Scientist: An exposed tryptophan sits just ahead of the paired cysteines in our target, a thioredoxin-like fold domain-containing protein from Sphingobacteriia. Both chains are numbered sequentially, without antibody numbering.

The target is: MLRILIVFFFVLIQGSELSAQNRIVKFEEIKTLQEKEPKPIVVLIMTSWCKYCHAMKNTMTRDPKVAAVLNEKFYTVFLDAEDMNDIFFAGRTFKHKAGLHELARELGTQNGQVSYPTITVLNIKDEIIYQHDGFLNPRAMLFMLEKVSKN

The starting nanobody is: QVQLVESGGGLVQAGGSLRLSCTASGRTSGIIAMAWFRQAPGKERDRVSAIHISDDSTWYHDSVKGRFTISRDNAKNTVYLQMNSLKPEDTAVYYCAALALVNPGSPKMRLYWGQGTQVTVSS

Predicted structure:
């Protein structure tokens, strides 16, 4: 009597689920990107030594709902207010001056001062349409982005 | 609402040492980080070092790593920059800076500046 051993191999198909991360762009890329697909710009004005700024940067890059809205409906730029490099944007050159980049002053000033973190939203004509100074948690940021994208 | 006063600048020979101090006053309980910047002749102001108040984590510009040490004392309102092995290219006005909360419970910060202190390193 020959006993036949049947070995069943179960093939497990594992789907890899990666959360879409928001693509961060540079100011010098904006002109080319706008020519292909016009979108408003969300700018995070920050400093590299600001812990609340890093938390908000992480939300904008990796929070599933916030990153999805940013990736779909906006171009996202991080602006270090202490950036030492010249930035060409909207037909002008902006320079670092005395610890504050001129572009951070231009985009981030509210009531005569720049605070960190700051969100500034620009339309396709590079005009400021919204500003918020201070930290936004993921829910508050999502609410702001949805409101700004409808207008 | 934060005032910063630097001290300890001066003239020193190359290879020498200086210790800068910066004392904060006003709404100091909202300070979350302090830093040293410098502005050399003909250059823009650039960050040299920073320290976070909550955990004492530090950052150094590559041009000063291994030569400069940022620290603070137990009083929490004073930060130091120990500058060793000084070079002529370290000649600059050194500015103290602080990131401080504008209001308690609102994580909105401002950057505050001191008046600067001159450091001159002769060859």

Colleague: That is target Trp49, which lies against the binder's framework and all three CDR loops. Every structure here is computed, and every gain, loss or tie is an estimate rather than a measurement.

Scientist: Do the binder mutations Ala33Tyr, Ala35Arg, Leu99Glu and Lys108Tyr together push affinity up or down?

Colleague: Far down, by prediction, with no reliable pose. Originally the alanines and leucine nestle against target Trp49, and the lysine pairs with target Asp133. Bulk and charge around the tryptophan may be disruptive, but no single mutation can be blamed.

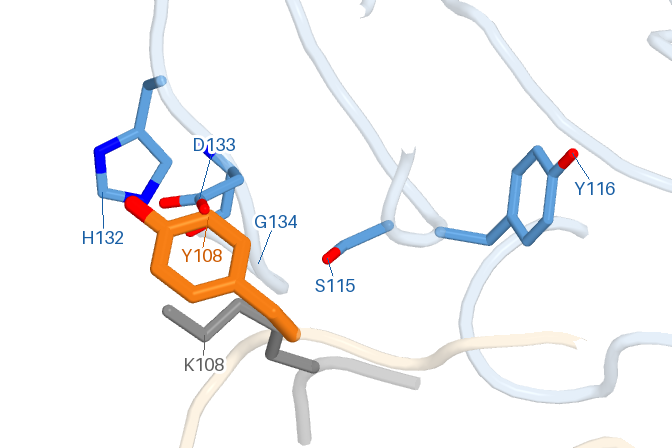
Lys108Tyr is overlaid on the earlier pose near target Ser115 and Asp133, with the old side chain gray, the new one orange and target residues blue. These views use one predicted model apiece and draw its polar contacts as dashes; only those that persist from model to model count as bonds in the text.

Scientist: Ala97Glu with Leu99Ile, in CDR3: keep or toss?

Colleague: Toss; predicted binding is much worse. Ala97 only grazes target Trp49, and glutamate there approaches target Glu82, probably repelling it. Ile99 keeps the tryptophan but loses target Cys50. Binder Ala35 and Phe37 also leave Trp49, despite new contacts elsewhere.

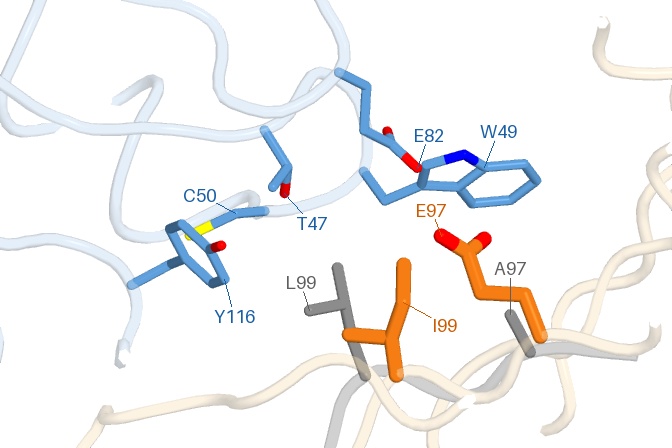
Ala97Glu and Leu99Ile are shown with target Trp49, Cys50 and Glu82.

Scientist: Does Ala97Ile with Leu111Phe loosen the binder's hold?

Colleague: Yes, the modelled hold is greatly reduced. Ile97 now presses on target Trp49, and Phe111 extends beyond it to target Thr47 and Tyr116. However, binder Phe37 loses target Trp49 and Glu82, and binder Asp46 loses target Met84. The added bulk may pry the framework away.

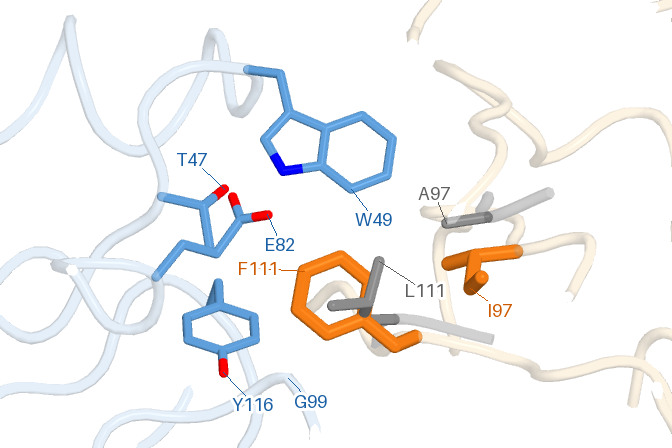
Ala97Ile and Leu111Phe appear beside target Thr47, Trp49 and Tyr116.

Scientist: Does the binder attach better after Ala35Ile and Leu101Ile?

Colleague: No, it is expected to attach far less well. In CDR3, Ile101 leans on target Tyr52, which leucine hardly reaches. But in CDR1, Ile35 loses alanine's contact with target Trp49, while binder Phe37 and Arg45 lose contacts too. I suspect the tryptophan needs the room alanine leaves.

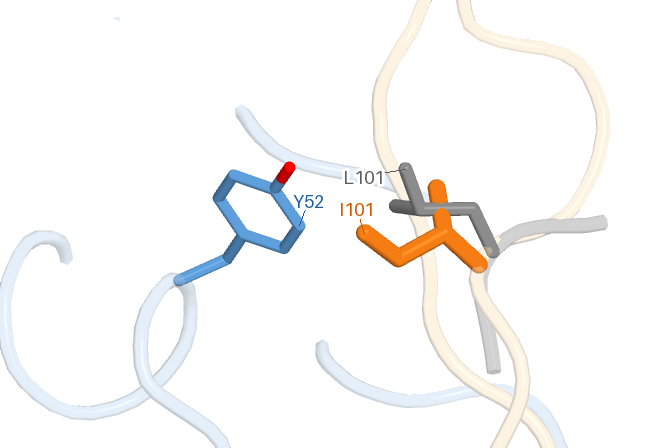
Leu101Ile is drawn next to target Tyr52.

Scientist: Which way does affinity move with Met109Gln and Arg110Ser, both in CDR3?

Colleague: Sharply downward in the prediction. Gln109 keeps target Tyr52 and the backbone hydrogen bond to target Tyr116, but loses target Cys50. Ser110 still bonds to target Gln113, while exchanging arginine's bond to target Ser115 for one to the neighboring Val114 backbone. These modest shifts don't readily explain so large a drop.

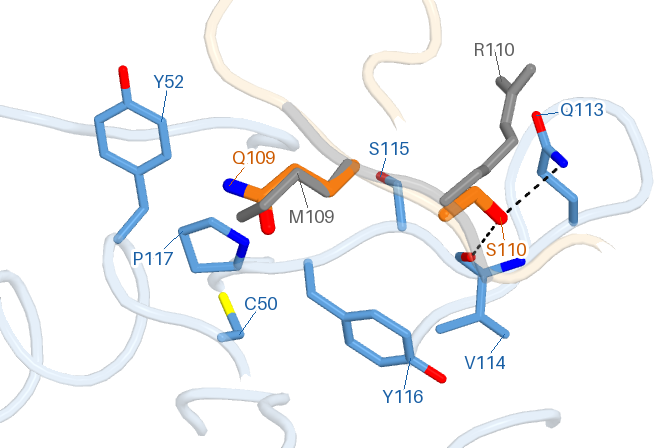
Met109Gln and Arg110Ser are shown with target Tyr52, Gln113, Ser115 and Tyr116.

Scientist: Could Pro107Val with Arg110Ala weaken the interaction?

Colleague: Yes, it is predicted to weaken greatly. Val107 still lies against target Tyr52 and Phe135 and adds Gly134, but proline's backbone bond to Phe135 disappears. Ala110 touches target Gln113 but cannot make arginine's side-chain hydrogen bonds. Either loss might unsettle CDR3.

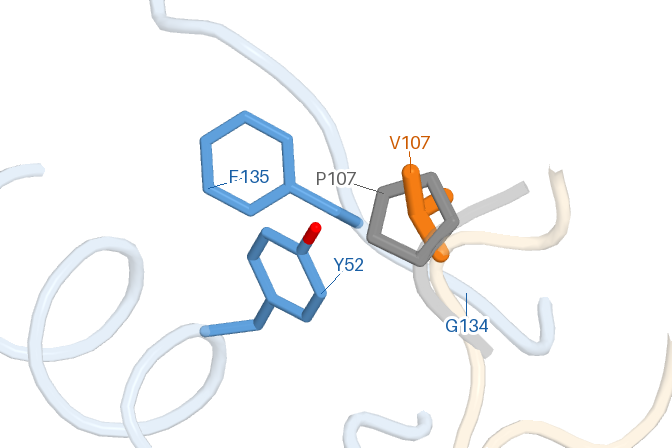
Pro107Val sits among target Tyr52, Gly134 and Phe135.

Scientist: Do His52Gln and Lys108Tyr raise affinity or lower it?

Colleague: They lower the computed affinity. In CDR2, glutamine reproduces histidine's bond to the target Trp49 backbone and its contact with target Lys51. Tyr108 covers the same patch as lysine, but without the salt bridge to target Asp133. That is the visible loss, though it needn't be the cause.

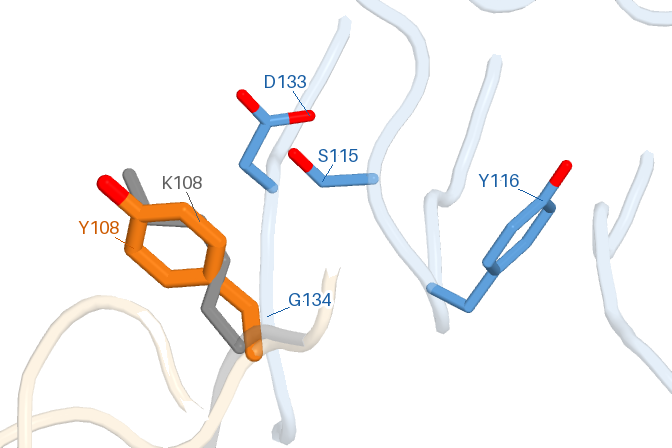
Lys108Tyr is shown against target Ser115, Asp133 and Gly134.

Scientist: For binding, would you keep or toss Ala98Met with Pro107Asn?

Colleague: Toss, since modelled binding worsens. Binder residue 98 only skims target Trp49 either way. Asn107 keeps the backbone bond to target Phe135 and adds another, but leaves target Tyr52. Nonpolar contact with that ring may be worth more than the extra hydrogen bond.

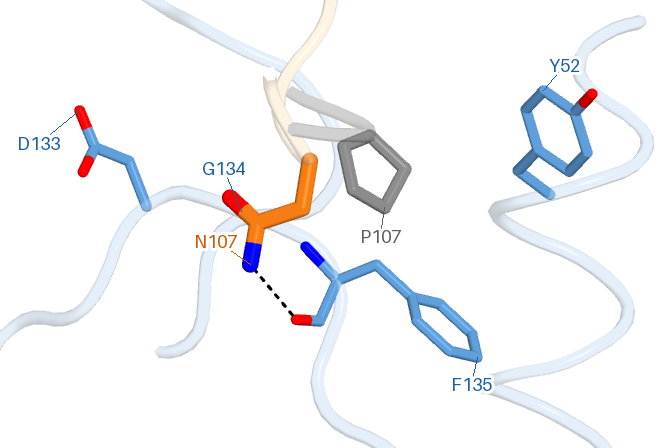
Pro107Asn appears with target Tyr52, Gly134 and Phe135.

Scientist: Is the hold reduced by Leu99Asn, Lys108Tyr, Arg110Tyr and Leu111Pro?

Colleague: Yes, severely in the prediction, and no dependable pose emerges. This candidate replaces two leucines that cover target Trp49, plus the partners of target Asp133 and Gln113. Proline could also distort CDR3, but the effects can't be separated.

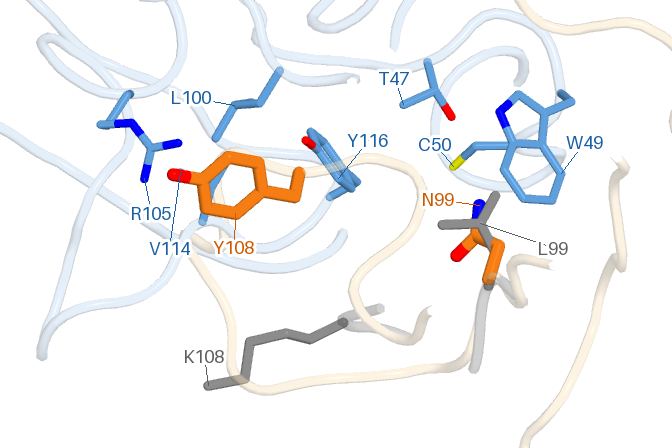
Leu99Asn and Lys108Tyr are overlaid on the earlier pose, with target Trp49, Cys50 and Tyr116.

Scientist: After Lys108Arg and Met109Tyr, is attachment better than before?

Colleague: No, it is predicted to be poorer. Arg108 preserves the salt bridge to target Asp133 but loses Gly134. Tyr109 keeps target Tyr52 and the Tyr116 backbone bond but loses Cys50, and binder Arg110 lets go of target Ser115. Perhaps the larger pair fits this stretch awkwardly.

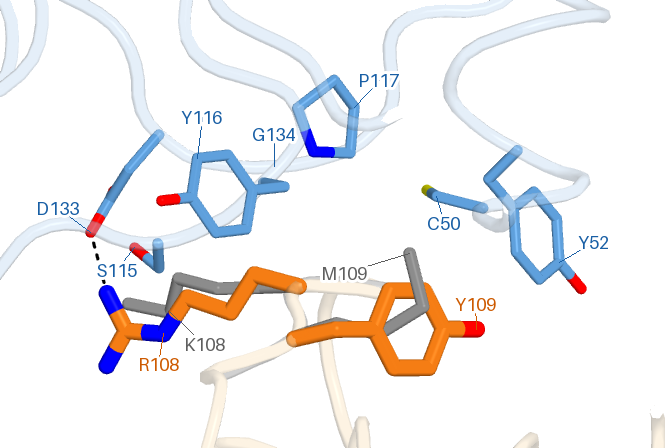
Lys108Arg and Met109Tyr are drawn with target Cys50, Tyr52, Tyr116 and Asp133.

Scientist: Where does affinity go with Ala98His and Met109Phe?

Colleague: Nowhere much; the estimate stays put. Binder His98 remains at the fringe of target Trp49. Phe109 gives up target Cys50 but retains Tyr52 and the Tyr116 backbone bond, so an aromatic ring seems tolerable here.

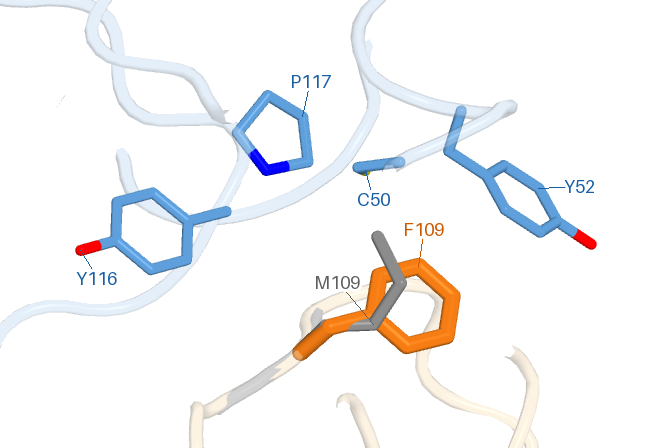
Met109Phe is shown near target Cys50, Tyr52 and Tyr116.

Scientist: Might Gly105Glu with Met109Gln weaken the interaction?

Colleague: Unlikely; predicted binding stays similar. Binder residue 105 has no lasting target contact before or after. Gln109 sheds methionine's contacts with target Cys50 and Tyr52 but keeps the backbone bond. This hints that Arg110Ser drives the earlier drop with Met109Gln, although Gly105Glu complicates the comparison.

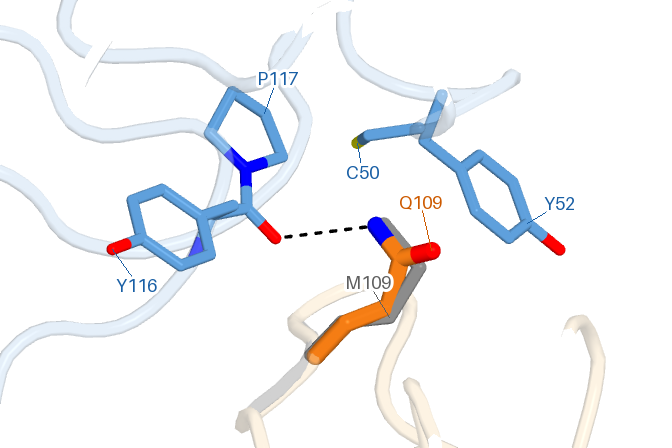
Met109Gln appears alongside target Cys50, Tyr52 and Tyr116.

Scientist: Do Ser54Asp and Lys108Thr send affinity up or down?

Colleague: Up, by prediction, and this candidate becomes the working design. In CDR2, serine scarcely reaches target Lys51, whereas Asp54 joins binder Asp55 in pairing with its positive charge. Thr108 still touches target Asp133 and Gly134, but loses Ser115 and the salt bridge, so that bridge appears dispensable. Binder Met109 also slips off target Cys50. Either mutation could supply the gain.

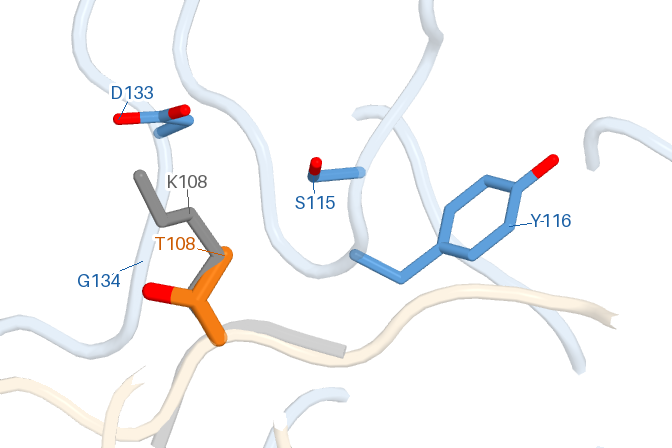
Lys108Thr is shown with target Ser115, Asp133 and Gly134.

Scientist: Ala35Leu and Pro107Ala on that working design: keep or toss?

Colleague: Toss; computed binding falls steeply, with no trustworthy pose. Leucine may crowd target Trp49 where alanine fits, echoing the other enlargements at binder position 35. Alanine at 107 also offers less surface than proline to target Tyr52 and Phe135.

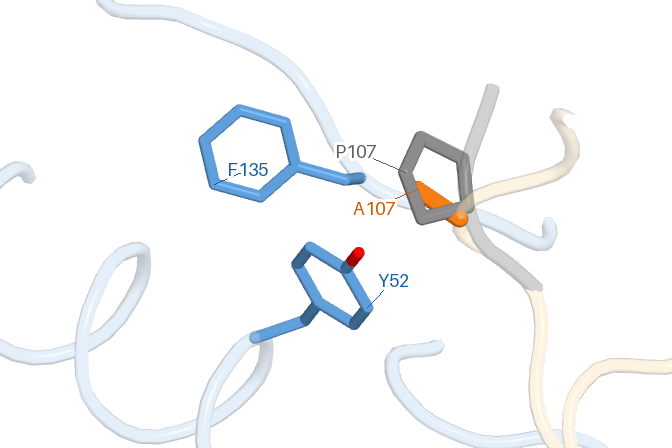
Pro107Ala is drawn beside target Tyr52 and Phe135.

Scientist: Do Leu99Thr and Leu101Met reduce the hold?

Colleague: Yes, the predicted hold is far weaker, again without a credible pose. Binder Leu101 is marginal to target Tyr52, whereas Leu99 covers target Trp49 and Cys50. Shorter, more polar threonine is my suspect, since every candidate replacing Leu99 fares badly, though always alongside other mutations.

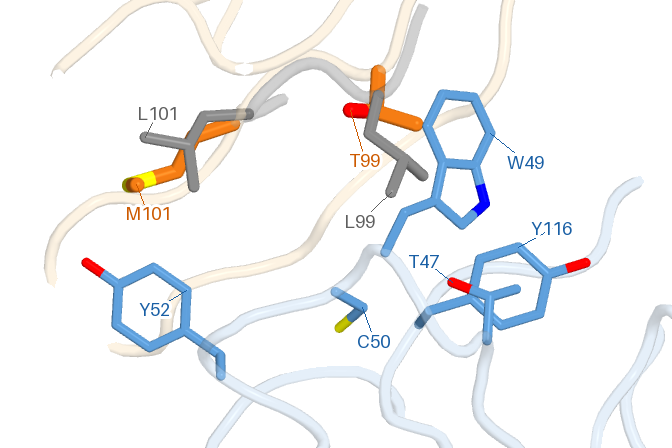
Leu99Thr and Leu101Met appear with target Trp49, Cys50 and Tyr52.

Scientist: Does the binder attach better with Ala50Ile and Met109Leu?

Colleague: Yes, it attaches better in the model, and both mutations join the working design. In CDR2, Ile50 offers target Trp49 more nonpolar surface than alanine. Leu109 keeps methionine's contacts with target Tyr52 and Tyr116 and regains Cys50. Meanwhile binder Arg47 leaves the tryptophan and gains a salt bridge to target Asp80. Snugger packing and that charge pair may both help.

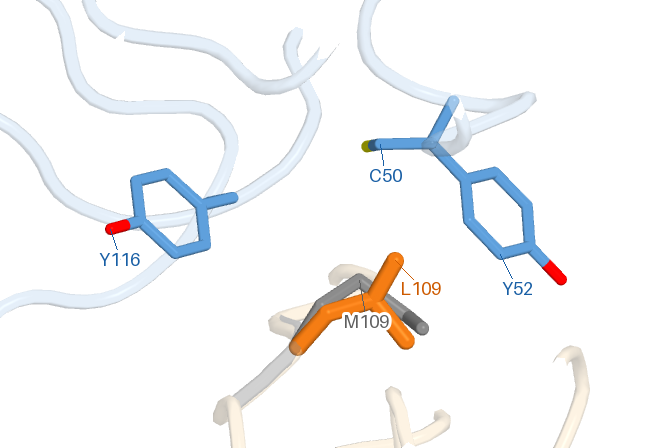
Met109Leu is shown among target Cys50, Tyr52 and Tyr116.

Scientist: Which direction does affinity take with Ile32Gln, Ser106Thr, Pro107Lys and Leu111Ile?

Colleague: Upward, as predicted, so all four enter the working design. Lys107 lies against target Tyr52 and Phe135, presumably through its hydrocarbon stem. It loses proline's backbone bond to Phe135, but Thr106 now bonds there through its own backbone, replacing serine's hydrogen bond. Ile111 keeps target Trp49 and adds Tyr116. Conversely, Gln32 in CDR1 largely withdraws from target Lys51 and Tyr52, binder Thr108 leaves target Gly134, and binder Leu109 leaves target Cys50. The credit can't be divided.

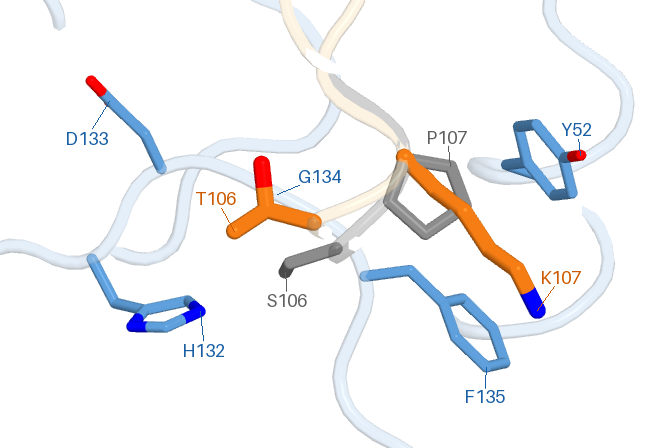
Ser106Thr and Pro107Lys are drawn with target Tyr52, Gly134 and Phe135.

Scientist: Could Asp54His with Ala98Val weaken the interaction?

Colleague: Unlikely; it is expected to stay similar, and the working design is unchanged. His54 loses the salt bridge to target Lys51, while binder Val98 just brushes target Trp49, as alanine does. That bridge therefore seems optional, perhaps because binder Asp55 already serves the lysine.

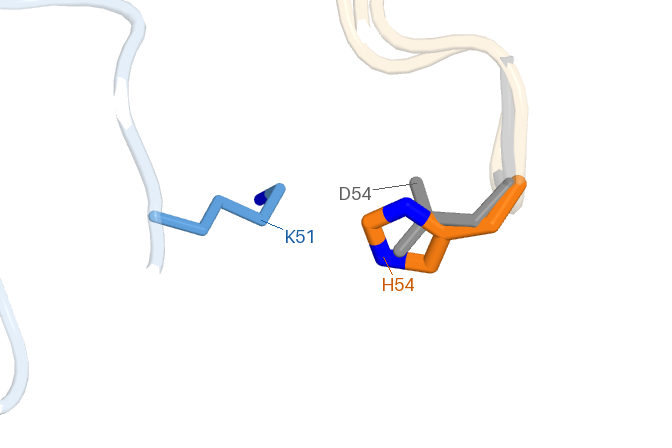
Asp54His is shown near target Lys51.

Scientist: Which design comes out best overall?

Colleague: The working design, carrying Ile32Gln, Ala50Ile, Ser54Asp, Ser106Thr, Pro107Lys, Lys108Thr, Met109Leu and Leu111Ile. Its modelled interface is confident, and it is predicted to bind far better than the start.

Its sequence is: QVQLVESGGGLVQAGGSLRLSCTASGRTSGIQAMAWFRQAPGKERDRVSIIHIDDDSTWYHDSVKGRFTISRDNAKNTVYLQMNSLKPEDTAVYYCAALALVNPGTKTLRIYWGQGTQVTVSS

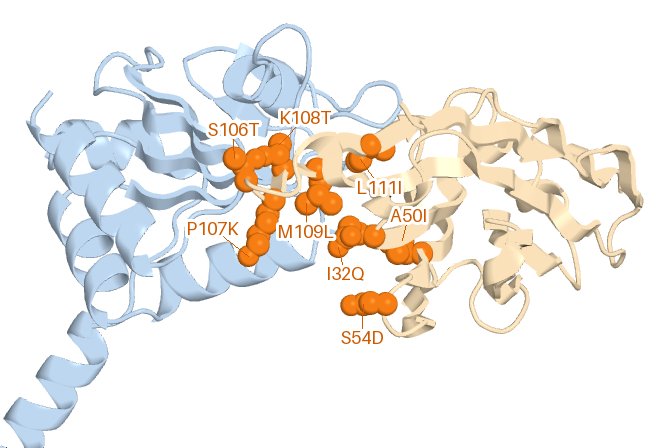
The whole final complex shows the target in pale blue, the binder in pale orange and side chains differing from the start as orange spheres.

Scientist: So what does this target want from a binder?

Colleague: The predictions favor a fitted, largely nonpolar pocket for target Trp49. On the binder, that means small alanines at 33, 35 and 97, with Phe37, Leu99 and aliphatic side chains at 50 and 111. Extra bulk suits position 50 but apparently not 35 or 97.

They also favor CDR3 backbone bonds to target Tyr116 and Phe135, and a side chain at binder position 107 that covers target Tyr52. Binder position 109 accepts several side chains, with leucine in the best design, and position 108 can do without a charge. Binder Arg110, beside target Gln113, looks worth keeping.

Around the rim, binder Arg47 complements target Asp80 and Glu82, binder Asp55 complements target Lys51, and binder Glu44 and Arg45 hold the target's His96 loop. The predictions argue against crowding the tryptophan, placing an acid near target Glu82, or replacing binder Leu99, though all these lessons come from combined mutations.